# Mutating a minibinder against a Spo0A homolog

The starting design is a 75-residue minibinder that meets its target through an N-terminal loop and two helices. The target is a stage 0 sporulation protein A homolog from Bacillota, possibly a single domain of that protein.

Target sequence: MRVAVCDDEQIIRSITVKLLKEYSNQVSIDFEILTFSSGEELLQYNKDIDIILMDIEMDGIDGIKTTDLIYRRNPKTLTILLTSHVRRFKEGYKVHAFRFMTKPIQRSEFKEYMNDAIAEILGNKTITLRKDGVDMKVYIRNILYIAAQFGYSEIWTTKDMFRSELSLLQWEDQLDKTLFFRCHKKYIVNVGQIEDLIKNIVILKNGEKVKVSRRKYPDLREIFINFNVTH

Starting binder sequence: MSPINNFTKKEAEKIVRLFIPIMKEFFEELEKDPDNEDLRKEIREFHDIAYDLWKKFDLDDKYKKTLDEYEKKLQ

Predicted structure:
């Protein structure tokens, strides 16, 4: 996963890189961390970038203009804007910034917004599922849960249900554990689709209910809290 | 495919809570310079964003009361 830090102050770049390395270790996701001292330098980089931590106040082109140009190049790039001046967030809103942080960077807010960015990137990935003889690409974010049936699994999405020959064990091996959790012998749930947890019941955002085993509930609750960052 | 669709209710509320004091300060400046059309435009841009977020994310009615008051001041 490619993550850039764009800030004209070396001290701020170093602090941000340190926070990114700490986060990478905590979530066990390998980051290719890039640093840029200006918007112009960043725009000369010719590979796709997944996440940018972008300082607004830079000489030359500022972070707002740089974010606008990055969005035009690749709308999937997620930009987290950094500024000492909250008045600048209005401009960031207009150029489709993903999140806004004030300086100095607070570790809890940094972790929350990085969690949001990772979930967005992982949810934007697709898998191919077959329905009625036709291959269809399904966004990971749109999968609600996977249910074991006799001889097959059901993949329940926001729009459709798909059938697969994969077992839940094979699905667990294939799906990212940041988003998917085996909550019951019969179910894997997308943590990003959980509305609420009430003891042995997962309530999904579409109102459906899925069982969670008592043994699995403590782990799922911890994952759900961390995913939503105390929401 | 706006990044705004990726906001939670908490993030939308954070933005509205941050924008309200900013608009209050700008209205105080506008009182000292009532013909400042650039400042009036600036306030309207903050107000439009805050109102849109309030509506899209079904935020508390207390914010609506303040935003309605500010709309009257902009007219």

Every structure and outcome here is computed, and no binding measurements are involved.

The binder's loop runs along target residues Tyr93, His96, Phe98, Arg99 and Phe100. The first helix begins near the target's Glu109 and Tyr113, then lays Leu18, Phe19, Ile22 and Phe26 across target residues Val86, Arg87, Phe89 and Lys90. From the second helix, Phe46 and Ile49 add nonpolar contact, while Glu42 and Glu45 face the target's Lys90 and Lys94.

Each trial makes one mutation in the baseline, the best design so far.

## Trial 1: Ser2Pro

Ser2Pro, in the binder's N-terminal loop, leaves predicted affinity about the same. Serine only brushes the target's His96, and proline makes no consistent target contact. Proline restricts the backbone and removes an amide hydrogen, but this loop appears to tolerate that. The starting design remains the baseline.

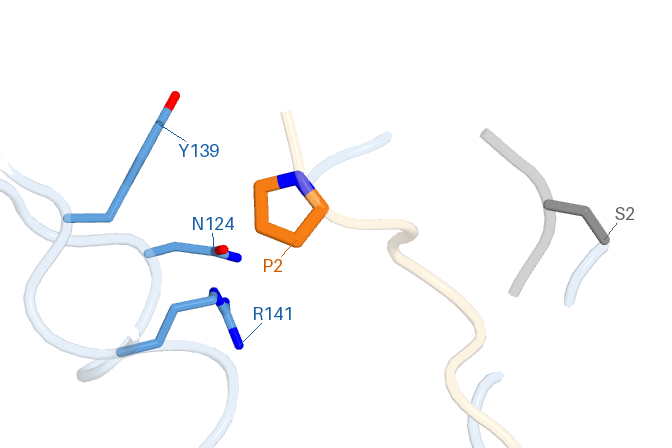
Ser2Pro, with the old binder laid onto the new pose, showing the old side chain in gray, the new one in orange and target residues Asn124, Tyr139 and Arg141 in blue. Throughout, dashed lines are the polar contacts of just the one model drawn; the text follows the consensus of the predictions, so the two can differ.

## Trial 2: Phe26Leu

Phe26Leu, in the first helix, brings no clear predicted gain or loss. The phenyl ring lies against the target's Arg87, which the smaller leucine hardly reaches. Arg87 also changes its salt-bridge partner from binder Glu25 to Glu42, and binder Lys14 loses its hydrogen bond to the backbone of target Phe100. The new charge pairing may offset what is lost. The baseline keeps Phe26.

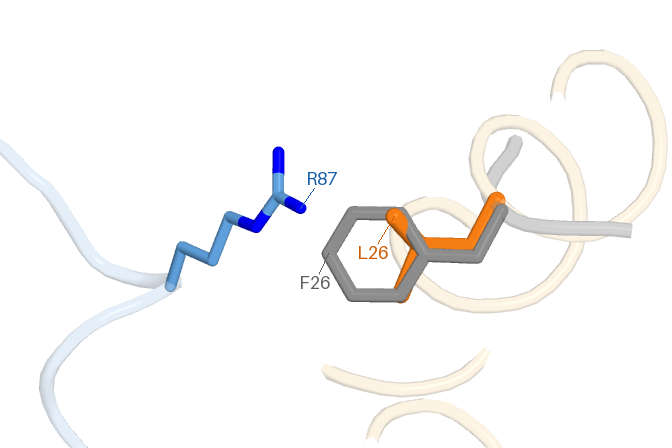
Phe26Leu beside target Arg87.

## Trial 3: Ile4Gly

Ile4Gly, in the loop, gives a predicted gain. Isoleucine rests against the target's Tyr93, and glycine retains only a trace of that contact. However, new backbone hydrogen bonds form from binder Met1 to target His96 and from binder Pro3 to Tyr93. Replacing a bulky, branched residue with flexible glycine probably lets the main chain settle against the target. Gly4 enters the baseline.

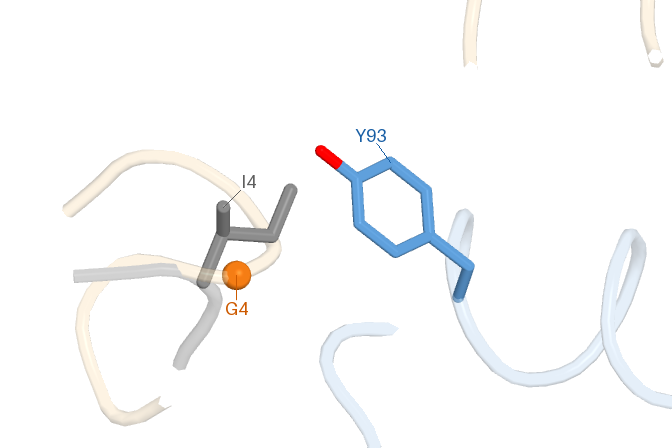
Ile4Gly beside target Tyr93.

## Trial 4: Glu11Lys

With Glu11Lys, early in the first helix, predicted affinity is much lower. Glutamate lies against the target's Arg99 and Tyr113 and hydrogen-bonds to the tyrosine. The lysine variant cannot be placed reliably on the target, so its contacts are unknown. Repulsion between lysine and Arg99 is a plausible cause, though only an inference. The mutation is dropped.

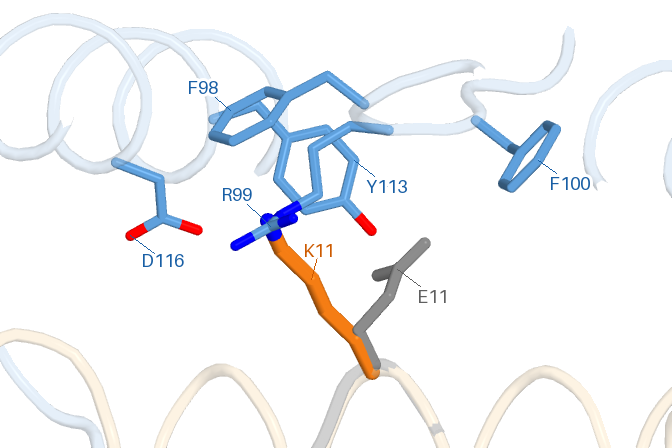
Glu11Lys, with the variant laid onto the earlier design's pose, among target Phe98, Arg99, Phe100, Tyr113 and Asp116.

## Trial 5: Ile15Leu

Predicted affinity is higher with Ile15Leu, in the first helix. Isoleucine contacts the target's Phe100, while leucine reaches both Phe100 and Phe89. The two side chains are the same size, but leucine branches farther from the backbone, which may fit better between these rings. It also generally favors helices more than isoleucine does. Leu15 joins Gly4 in the baseline.

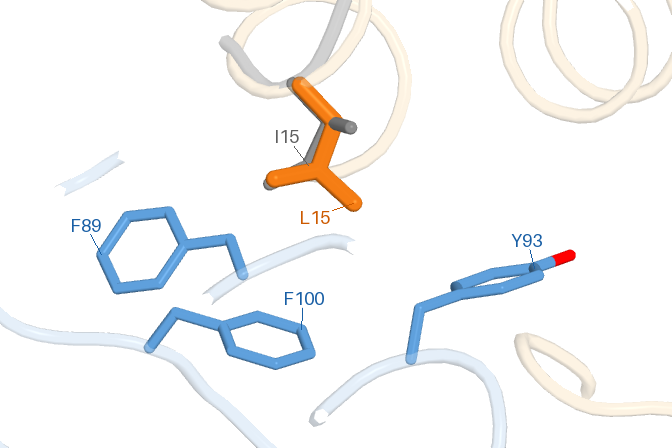
Ile15Leu among target Phe89, Tyr93 and Phe100.

## Trial 6: Ser2Pro

Ser2Pro, now made alongside Gly4 and Leu15, produces a predicted loss. As before, the serine's faint contact with target His96 disappears. This time the loop also loses the backbone hydrogen bonds from Met1 and Pro3, along with Pro3's contact with His96. Consecutive prolines may be too stiff for the arrangement that Gly4 allows. The starting design lacks those hydrogen bonds, which could explain why it tolerates the same mutation. Ser2 stays.

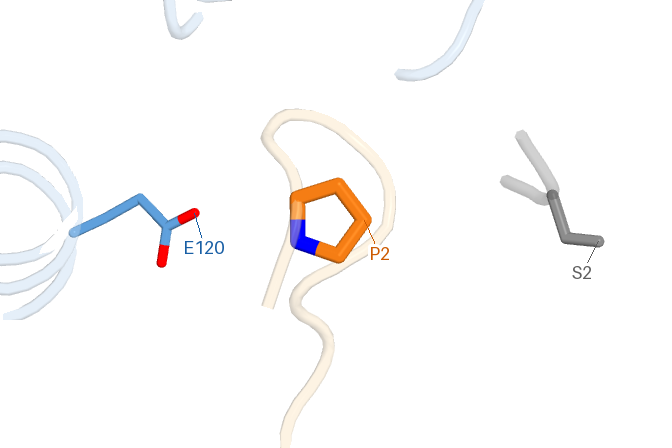
Ser2Pro, with the old binder laid onto the new pose, shown with target Glu120.

## Trial 7: Lys14Leu

Lys14Leu, in the first helix, lowers predicted affinity. Lysine forms a salt bridge with the target's Glu109 and hydrogen-bonds to Tyr113 and the Phe100 backbone. Leucine can do none of this and merely grazes Tyr113. The site appears to suit a long side chain with a positive, hydrogen-donating tip, and the baseline retains Lys14.

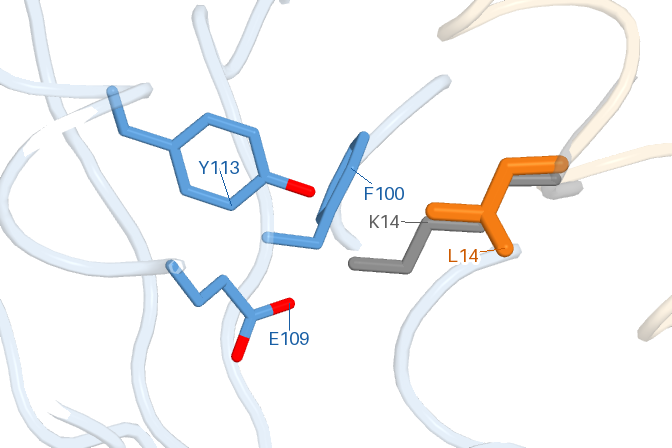
Lys14Leu among target Phe100, Glu109 and Tyr113.

## Trial 8: Phe46Ile

A predicted loss follows Phe46Ile, in the second helix. Phenylalanine spans the target's Arg87 and Lys90, whereas isoleucine reaches only Lys90. Neighboring binder residue Glu45 also stops nestling against Lys90. A broad aromatic ring probably covers these long basic side chains better than a compact, branched residue can. Phe46 is kept.

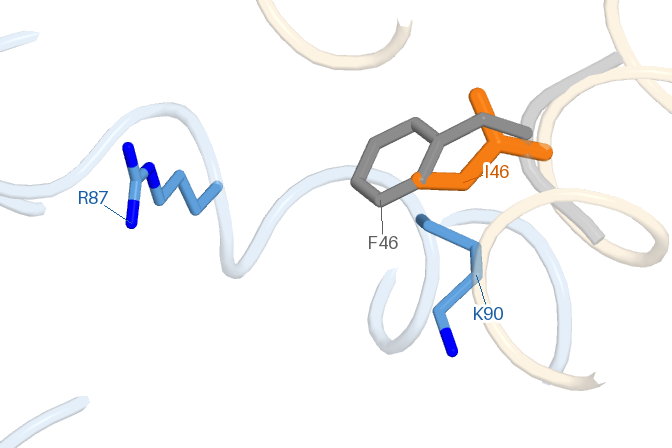
Phe46Ile beside target Arg87 and Lys90.

## Trial 9: Thr8Ser

Thr8Ser, near the end of the loop, leaves predicted affinity essentially unchanged. Threonine makes marginal contact with the target's Arg99 and Thr230, and serine keeps only the light touch on Arg99. The methyl group that distinguishes them seems to contribute little. The baseline continues with Thr8.

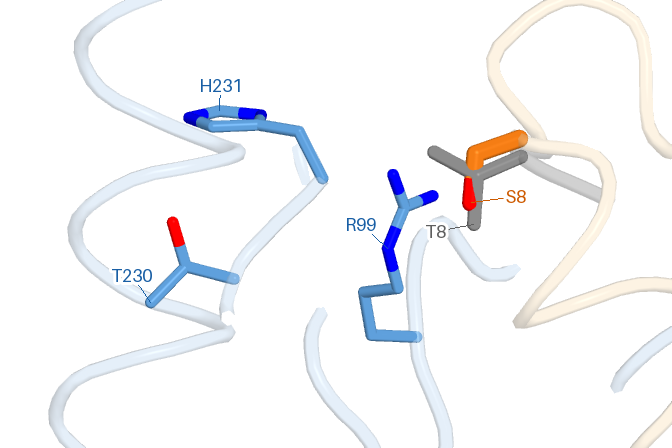
Thr8Ser near target Arg99, Thr230 and His231.

## Trial 10: Glu45Met

Glu45Met, in the second helix, causes a large predicted loss. Glutamate lies along the target's Lys90 and forms salt bridges with it and with Lys94. Methionine still lies along Lys90 but has no charge to offer either lysine. Since the packing survives, the negative charge is probably what matters here. Glu45 remains in place.

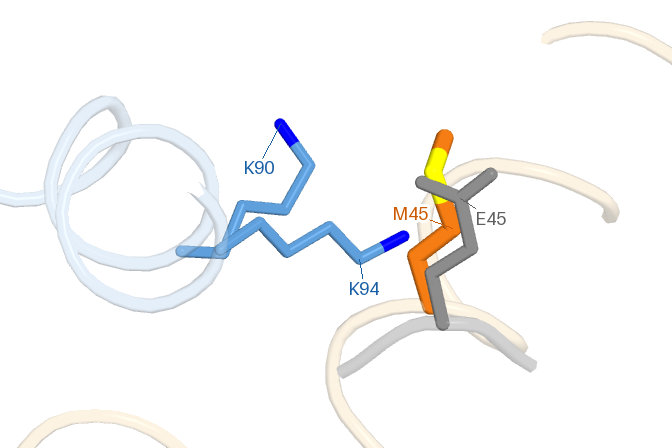
Glu45Met beside target Lys90 and Lys94.

## Trial 11: Glu11Phe

Glu11Phe, in the first helix, raises predicted affinity. Phenylalanine keeps the glutamate's contacts with target Arg99 and Tyr113 and adds Phe100. It gives up the hydrogen bond to Tyr113. Elsewhere, binder Lys14 loses its bond to the Phe100 backbone, and binder Leu53 leaves target Tyr93.

Seating a ring among aromatic residues and an arginine apparently outweighs these losses. The result also shows that position 11 does not need a negative charge. The baseline now carries Gly4, Phe11 and Leu15.

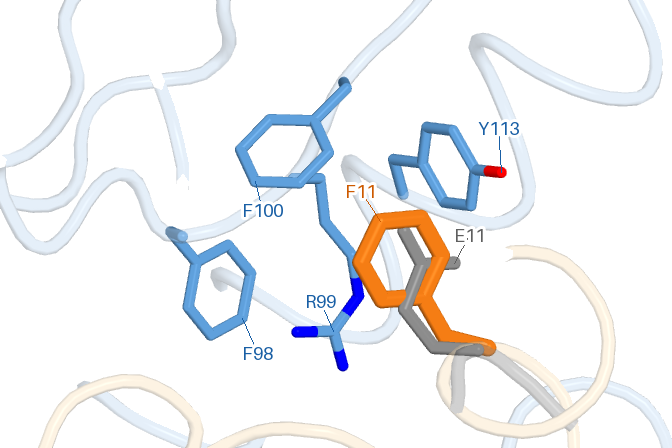
Glu11Phe among target Phe98, Arg99, Phe100 and Tyr113.

## Trial 12: Ile49Asp

Predicted affinity falls sharply with Ile49Asp, in the second helix. Isoleucine sits against the target's Lys90 and Tyr93. Aspartate still touches Tyr93 and forms a salt bridge with Lys90, but binder Glu42 loses its own bridge to that lysine. Binder Glu45 no longer lies along Lys90, and binder Phe19 loses contact with target Phe89.

The new charge seems to compete for a lysine that already has partners, while removing useful nonpolar surface. The baseline keeps Ile49.

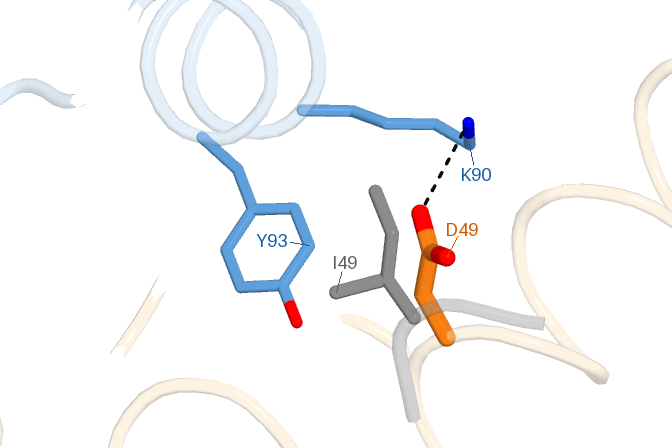
Ile49Asp beside target Lys90 and Tyr93.

## Trial 13: Phe11Tyr

Phe11Tyr, in the first helix, results in a large predicted loss. Tyrosine contacts target Arg99, Phe100 and Tyr113 as phenylalanine does, and adds a hydrogen bond to the Phe100 backbone. Meanwhile, binder Phe7 loses contact with target Phe100, Lys10 with target Glu112, and Phe19 with target Lys90.

Accommodating the hydroxyl on a rigid ring may shift the binder and loosen nearby packing, although the contacts do not fully explain so large an effect. Phe11 is retained.

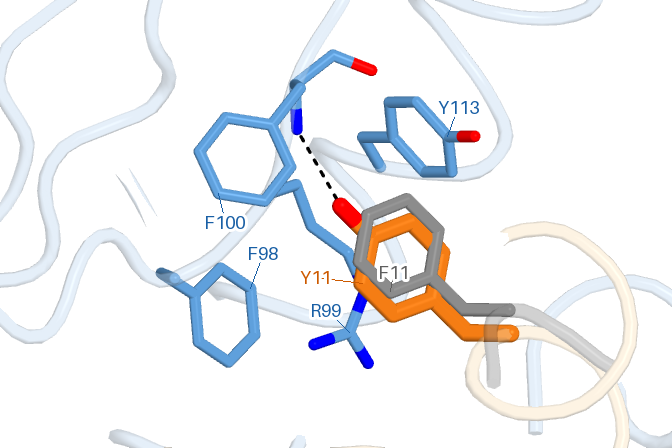
Phe11Tyr among target Phe98, Arg99, Phe100 and Tyr113.

## Trial 14: Phe7Met

For Phe7Met, in the loop, predicted affinity is far lower. Phenylalanine bridges the target's Tyr93 and Phe100, while methionine touches only Tyr93. Binder Met1 and Pro3 lose their interactions with target His96, and binder Thr8 leaves target His231. New contacts from binder Lys10 to target Thr230 and from binder Leu53 to Tyr93 do not compensate. The ring probably anchors the loop in a way that flexible methionine cannot, and Phe7 stays.

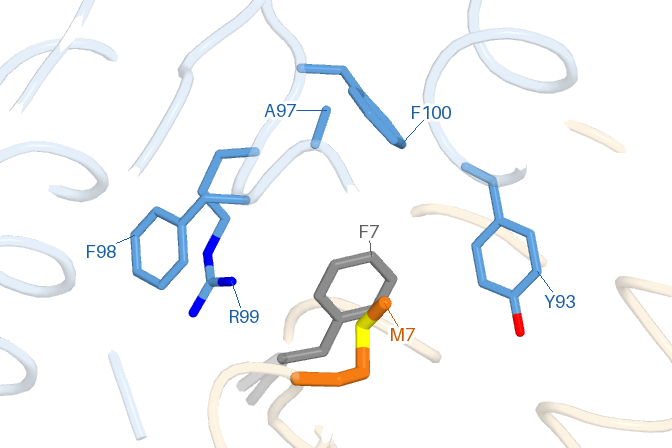
Phe7Met among target Tyr93, Ala97, Phe98, Arg99 and Phe100.

## Trial 15: Phe11Leu

Phe11Leu, in the first helix, gives a steep predicted loss. Leucine keeps contact with target Arg99 and Phe100 but falls short of Tyr113. Binder Lys14 regains its hydrogen bond to the Phe100 backbone, while Met1 and Pro3 disengage from target His96.

Being nonpolar is evidently not enough here. Glutamate and phenylalanine both reach Tyr113, yet the tyrosine result suggests that even this helps only when the surrounding fit is preserved. The baseline is unchanged.

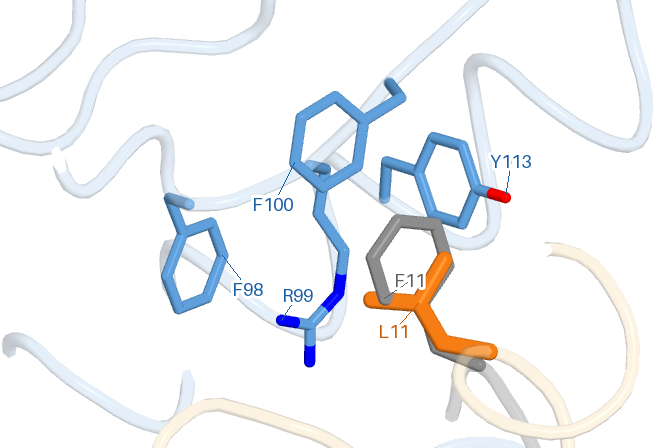
Phe11Leu among target Phe98, Arg99, Phe100 and Tyr113.

## The final design

The best design overall comes from trial 11 and carries Ile4Gly, Ile15Leu and Glu11Phe. Its predicted affinity is much higher than that of the starting design, and its interface is modelled with confidence.

Final binder sequence: MSPGNNFTKKFAEKLVRLFIPIMKEFFEELEKDPDNEDLRKEIREFHDIAYDLWKKFDLDDKYKKTLDEYEKKLQ

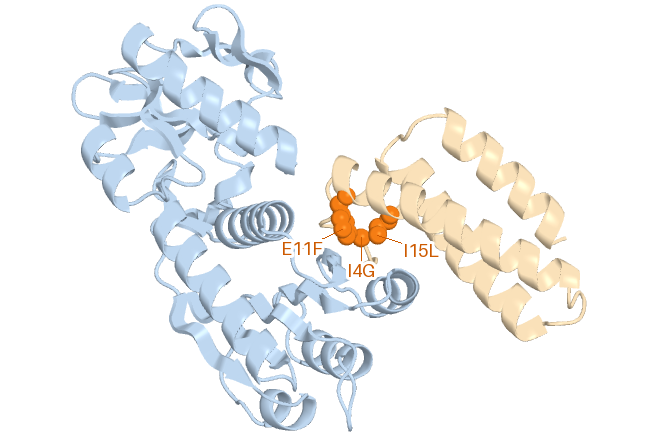
The whole final complex, with the target in pale blue, the binder in pale orange and the side chains that differ from the start as orange spheres.

## What this target wants from a binder

Around the target's Phe100, the predictions favor closely fitted nonpolar side chains: phenylalanine at binder positions 7 and 11, and leucine at 15. Methionine at 7 and lysine, leucine or tyrosine at 11 all bring large predicted losses. Next to this cluster, binder Lys14 is preferred to leucine, probably for its pairing with target Glu109 and Tyr113.

On the target's basic helix, the predictions favor a negative charge at binder position 45, facing Lys90 and Lys94, together with an aromatic ring at 46 and a nonpolar residue at 49. Binder Leu18, Phe19 and Ile22 also sit in the modelled interface but are untested. Positions 8 and 26 tolerate the smaller residues tried.

The N-terminal loop fares best with glycine at 4 and no proline at 2, an arrangement that lets its backbone bond to target Tyr93 and His96. Finally, the predictions argue against adding a polar contact that disturbs existing ones, as aspartate at 49 and tyrosine at 11 appear to do.